The target was an adhesin from Chloroflexota, possibly a single domain of the protein.

Target sequence: MIKVTERAREELKKILSDNTDNPEESLRLAATAQGQLGLAIDVELPGDQVVEHEGSKVLLVQEELAVMLLGITLDVEDAPEGPRLIIISEP

Starting binder sequence: NEEHRRFIRLLNRRGPGFFNEDAGTAYYRDKDGNPVREEIDEGEAEEFQRRQQEFVEEVIEEEFPDLSEEEKRRLRKRFIFEFPPRR

All structures and outcomes described here came from model predictions, not experiments.

## Step 1: N12Y+F19T

The starting binder served as the baseline, the best design so far. Its N12, in helix 1, lay against target A30 and A31 and hydrogen-bonded to the A31 backbone. F19, in strand 1, paired backbone to backbone with target G35.

Predicted binding by N12Y+F19T trailed far behind the baseline, and the variant was dropped. It could not be placed reliably on the target. A tyrosine ring may have fitted poorly where a small amide had reached the target backbone, though F19T could also have contributed.

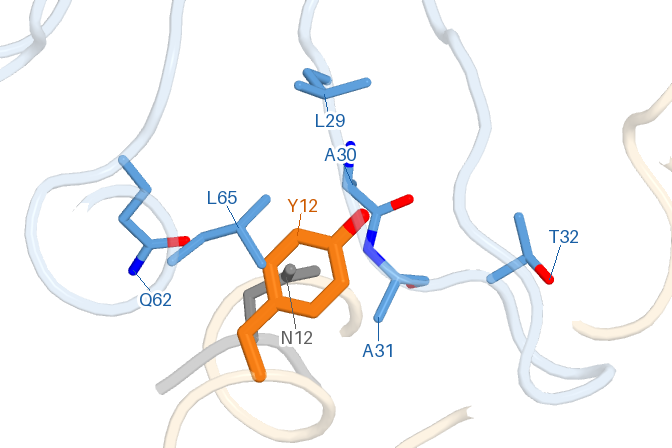
N12Y overlaid on the baseline pose near target A30 and A31, with the old side chain gray, the new one orange and target residues blue. These views use one predicted model apiece and draw its polar contacts as dashes; the text goes by what most predictions agree on, which may be fewer bonds.

## Step 2: R13F+R37D+Q52L

Binder R13 (helix 1) rested on target E64, R37 (strand 3) hydrogen-bonded to the backbone of target L70, and Q52 (helix 2) lay over target G35.

The modelling suggested that this variant might bind much less tightly than the baseline, which was kept. No credible complex emerged. Aspartate cannot donate arginine's hydrogen bond and phenylalanine offers a glutamate no opposite charge, so either loss was a plausible cause.

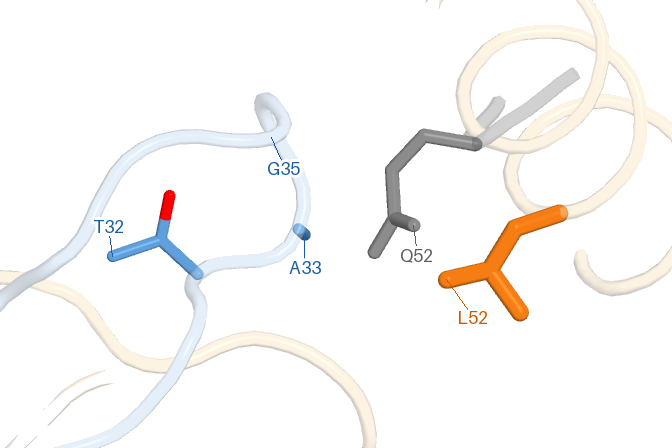
Q52L overlaid on the baseline pose beside target T32, A33 and G35.

## Step 3: E21R+Q52Y+R76K

Binder E21, in a loop, only grazed target Q36. Q52 covered target G35, and the backbone of R76 (helix 3) hydrogen-bonded to target Q34.

Computed binding strength seemed far higher than for the baseline, and all three changes were carried forward. Y52 spread across target A33, Q34 and G35 and hydrogen-bonded to the T32 backbone. The backbone of R21 bonded to target Q36, and K76 leaned on target A33. Tyrosine probably suited this stretch because small residues leave backbone accessible to both a flat ring and a hydroxyl, although its share of the gain was not isolated.

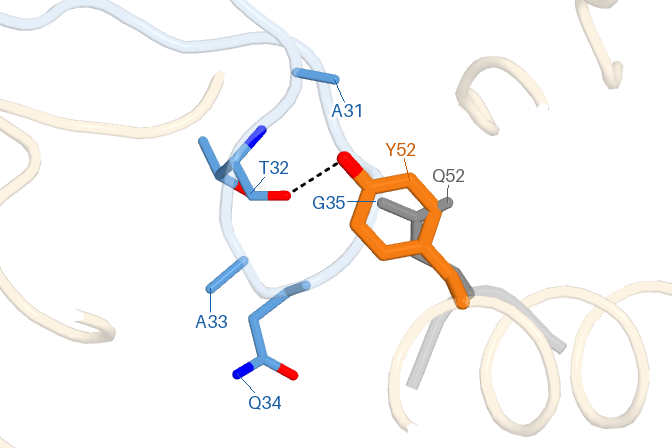
Q52Y beside target residues A31 to G35.

## Step 4: E3D+F83L

Binder E3 (helix 1) had no lasting contact with the target. F83 (strand 4) paired with the backbone of target L37 and nestled among target L29, L37, G38, L39, L74, L85 and I87.

E3D+F83L was predicted to be much looser than the baseline and was set aside. Its position on the target was uncertain. Leucine would fill less of the hydrophobic patch, and aspartate favors helices less than glutamate, but neither effect could be singled out.

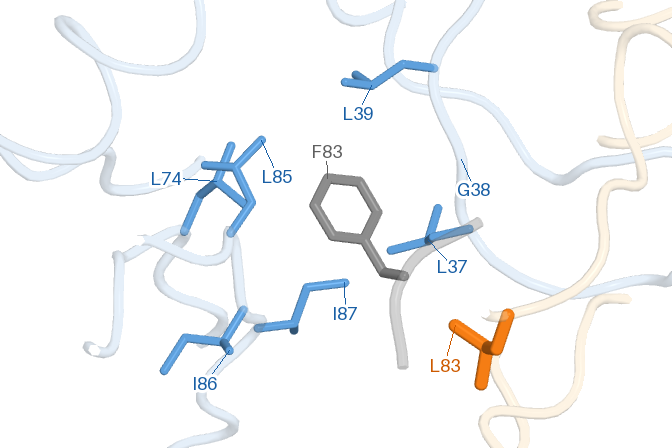
F83L overlaid on the baseline pose among target L37, L39, L74, L85 and I87.

## Step 5: F81Y+P84R

Binder F81 (strand 4) paired with the backbone of target L39 and sat against target I15, L39 and L85. P84, in the following loop, made no persistent contact.

With F81Y+P84R, predicted affinity fell, and the baseline stood. Y81 kept the phenylalanine's contacts and added a hydrogen bond to the backbone of target L85. The new binder R84, however, lay against the target's own R84, and repulsion between them may have outweighed that bond.

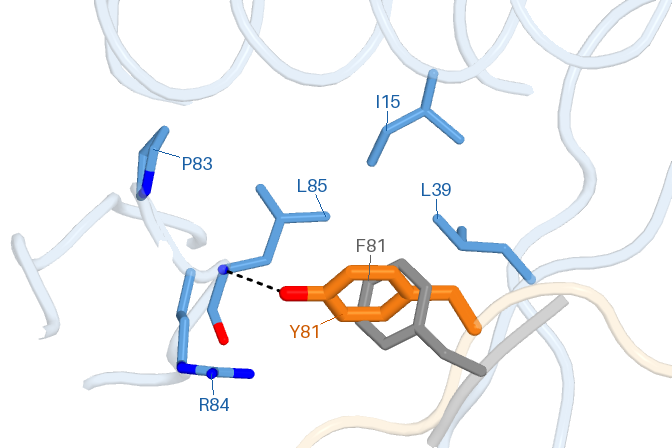
F81Y near target I15, L39, R84 and L85.

## Step 6: F81Y+P85S

The same change at F81, beside target I15, L39 and L85, was paired with one at binder P85, a loop residue with no regular target partner.

Modelled binding trailed that of the baseline, so neither change was kept. Y81 again bonded to the target L85 backbone, while S85 found no partner. The contacts did not explain the decline, though losing proline may have made the tail more flexible.

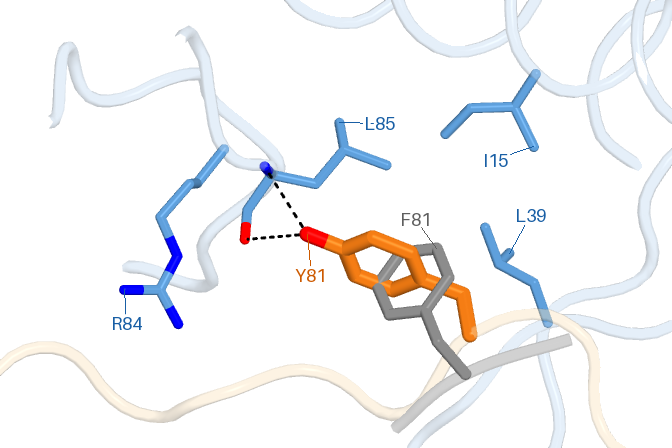
F81Y with target I15, L39, R84 and L85.

## Step 7: I8L+F81V

Binder I8 (helix 1) touched target R28 and A40, while the F81 ring met target I15, L39 and L85.

By prediction, this variant might well bind less tightly than the baseline, and it was discarded. L8 touched target A30 instead. V81 kept the backbone pairing and the contact with target L39 but lost I15 and L85, suggesting that valine was too short to span the site.

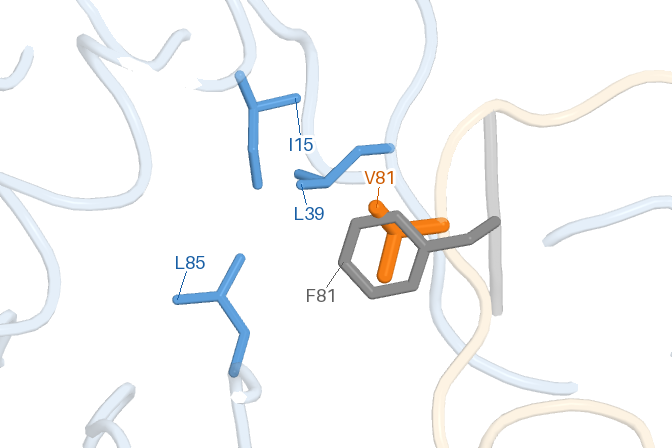
F81V beside target I15, L39 and L85.

## Step 8: Y27I+Y28L

Both binder residues belonged to strand 2. Y27 rested on target I72 and hydrogen-bonded to target S89, whereas Y28 only brushed target M68.

Predicted binding strength seemed far lower than for the baseline, which remained in place. No dependable binding arrangement was found. Isoleucine lacks a hydroxyl to offer target S89, and Y28 may have supported the binder's own fold.

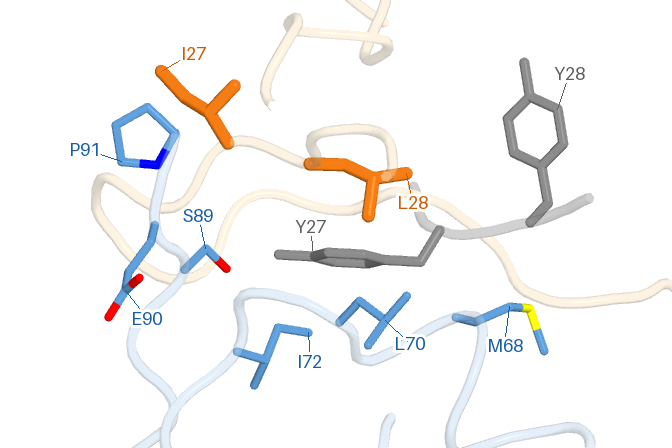
Y27I+Y28L overlaid on the baseline pose near target M68, I72 and S89.

## Step 9: R29P+F81Y

Binder R29 (strand 2) hydrogen-bonded to the backbone of target E64 and lay along target V67 and M68. F81 occupied its site between target I15, L39 and L85.

The model marked R29P+F81Y as probably tighter, and it became the baseline. P29 kept only the contact with target M68, Y81 bonded to the target L85 backbone, and binder R13 regained a contact with target E64 lost in step 3. Since F81Y had been part of weaker variants in steps 5 and 6, its partner change apparently mattered. Compact, nonpolar proline may have suited the methionine surface.

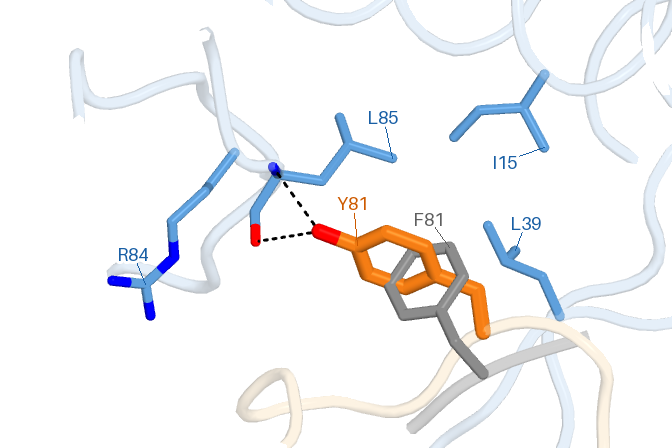
F81Y among target I15, L39, R84 and L85.

## Step 10: Y28K+P85R

Binder Y28 made only glancing contact with target M68, as did P85 with target R84 and L85.

These changes sharply lowered the computed affinity and were not retained. Both new side chains stayed marginal to the interface, but binder R9, F18 and K76 lost contacts with target Q62, Q36 and Q34, respectively. The cause may have been disturbed packing within the binder, or added positive charge near target R84.

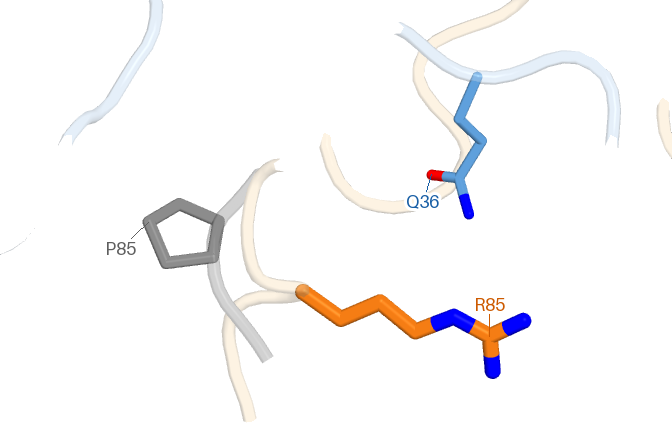
P85R near target Q36, with the old binder overlaid on the new pose.

## Step 11: D22S+Y28N

Binder D22, in a loop, lay just within reach of target R84, and Y28 skimmed target M68.

Predicted binding fell well short of the baseline, and the variant was dropped. S22 scarcely reached target I87, and N28 had no stable contact. Serine removed a negative charge near target R84. A third large setback involving Y28 also pointed to a structural role for that ring, although it was never changed alone.

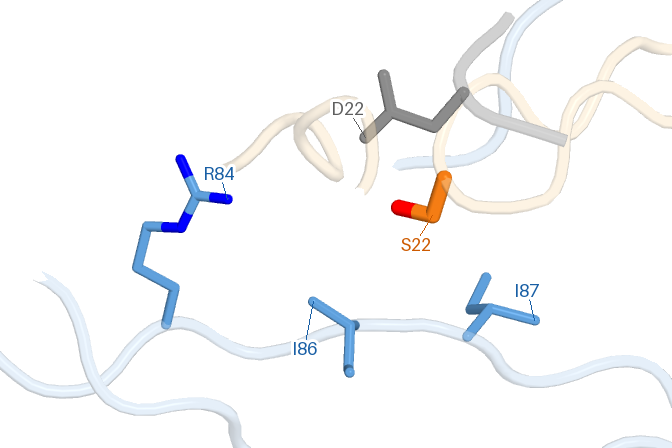
D22S near target R84, I86 and I87.

## Step 12: N20E+N34Y+Q49S

Binder N20 (strand 1) lightly touched target I87, N34 (strand 3) had no consistent contact, and Q49 (helix 2) hydrogen-bonded to the backbone of target Q34.

The prediction was that this variant might bind far less tightly, so the baseline was unchanged. E20 and Y34 added no contacts, S49 lost the hydrogen bond, and binder Y81 slipped off target I15. Serine was probably too short to reach the target backbone.

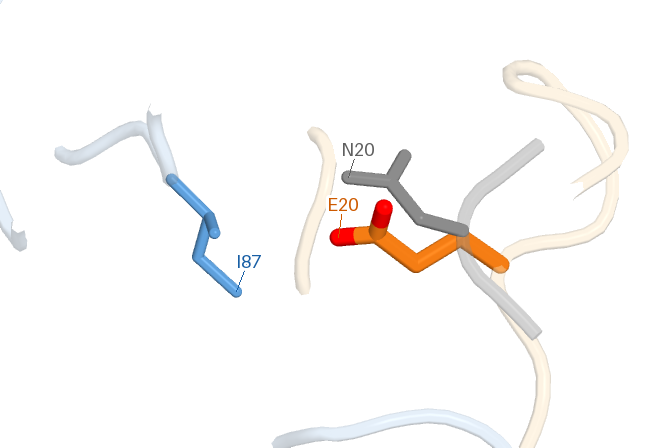
N20E beside target I87.

## Step 13: P29K+Y52Q+Y81F

Binder P29 sat on target M68. Y52 covered target A33 to G35 and bonded to the T32 backbone, while Y81 lay among target I15, L39 and L85 and bonded to the L85 backbone.

Modelled binding strength seemed much lower than for the baseline, and the changes were rejected. K29 still touched target M68. Q52 kept the T32 bond but no longer covered target A33 and Q34, implying that tyrosine's advantage lay in its ring. F81 lost both the L85 bond and the I15 contact.

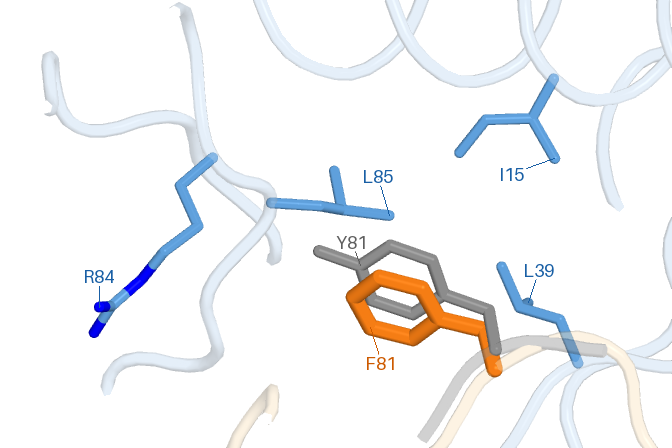
Y81F with target I15, L39, R84 and L85.

## Step 14: P16F+P29K+Y81R

Binder P16, in a loop, and P29 both rested on target M68. Y81 filled the site formed by target I15, L39 and L85.

This combination was computed to be probably far looser than the baseline and was not kept. The model could not settle on a complex. Arginine would have brought a charge into a hydrophobic site, and replacing both prolines may have disrupted the fit around target M68.

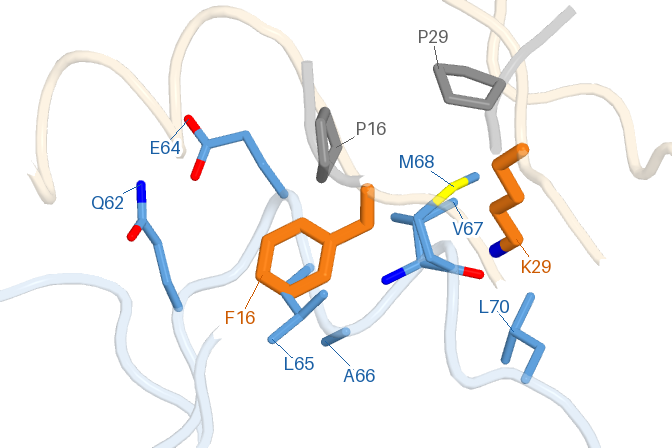
P16F+P29K overlaid on the baseline pose near target E64, L65, V67 and M68.

## Step 15: P16A+Y81N

These changes again replaced binder P16, next to target M68, and Y81, next to target I15, L39 and L85.

Predicted affinity dropped steeply, and the baseline held. Once more, no trustworthy placement resulted. Asparagine was probably too small and polar for the Y81 site, while alanine may have relaxed a loop shaped by proline.

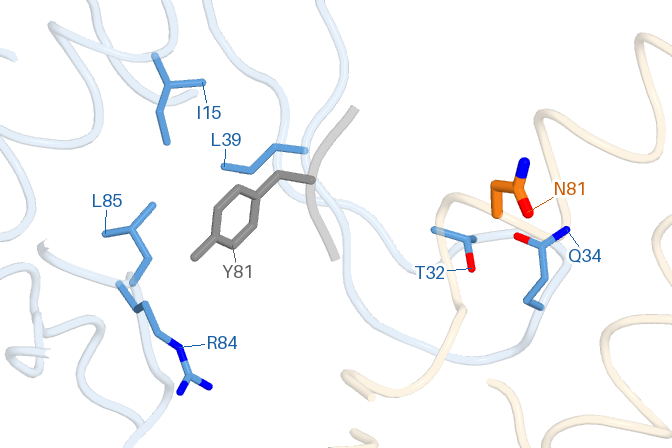
Y81N overlaid on the baseline pose near target I15, L39 and L85.

## Step 16: N12Y+R13N

In helix 1, binder N12 lay against target A30 and A31 and bonded to the A31 backbone, while R13 touched target E64.

Computed binding lagged far behind the baseline, and the pair was discarded. The binder shifted on the target, with Y12 leaning on target Q62 and N13 hydrogen-bonding to it. The original contacts at both positions disappeared. Together with step 1, this suggested that tyrosine was too bulky at position 12.

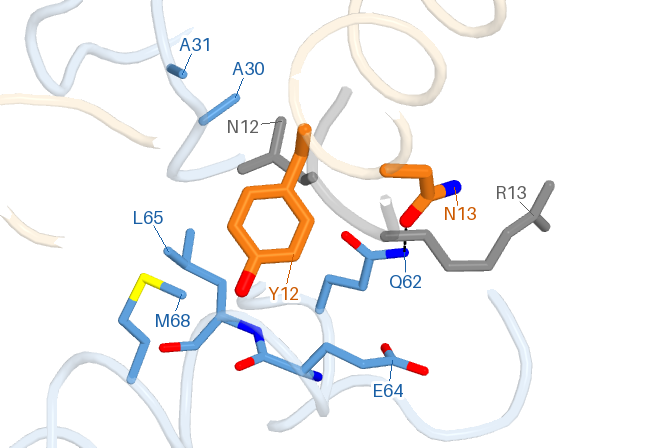
N12Y+R13N near target A30, A31, Q62 and E64.

## Step 17: N20D+F83L

Binder N20 sat at the fringe of target I87. F83 paired with the backbone of target L37 and reached across target L29, L37 to L39, L74 and L85 to I87.

The modelling indicated that N20D+F83L might well bind more tightly than the baseline, and both changes were adopted. D20 settled against target I87. L83 touched a smaller patch, target L37 and L85, but kept the strand pairing, and the backbones of binder L83 and P84 gained hydrogen bonds to target Q36. The smaller side chain may have let the strand sit closer. Given step 4, any benefit of F83L apparently depended on the surrounding sequence.

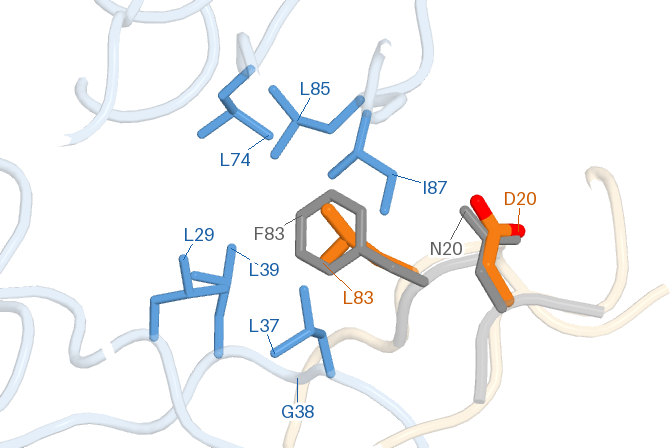
N20D+F83L among target L37, L39, L85 and I87.

## The final design

The step 17 variant was the best overall. It differed from the start by N20D+E21R+R29P+Q52Y+R76K+F81Y+F83L and was predicted to bind far better, through a confidently modelled interface.

Final binder sequence: NEEHRRFIRLLNRRGPGFFDRDAGTAYYPDKDGNPVREEIDEGEAEEFQRRYQEFVEEVIEEEFPDLSEEEKRRLKKRFIYELPPRR

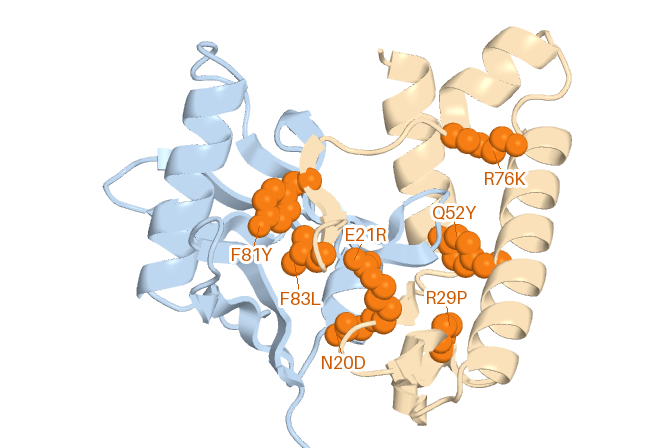
The final complex, with the target pale blue, the binder pale orange and side chains that differ from the start as orange spheres.

## What the predictions favored

The predictions favored a binder whose strands paired with the target backbone, through positions 80, 81 and 83 at target L39 and L37 and position 19 at target G35. Position 81 called for an aromatic ring against target I15, L39 and L85, with tyrosine adding a backbone hydrogen bond. Position 83 carried a hydrophobic side chain, with leucine or phenylalanine preferred according to context.

Around target A30 to G35, the favored binder residues were a small amide at 12, a tyrosine at 52 and a glutamine at 49, each reaching the target backbone. Prolines at binder 16 and 29 suited target M68, Y27 and R37 served the region around target L70, I72 and S89, and D22 formed a salt bridge with target R84.

The predictions argued against bulk at binder position 12, small or charged residues at 81, positive charge near target R84, and replacing binder Y28 despite its slight contact. Because every step combined changes, these preferences remained inferences from groups of changes.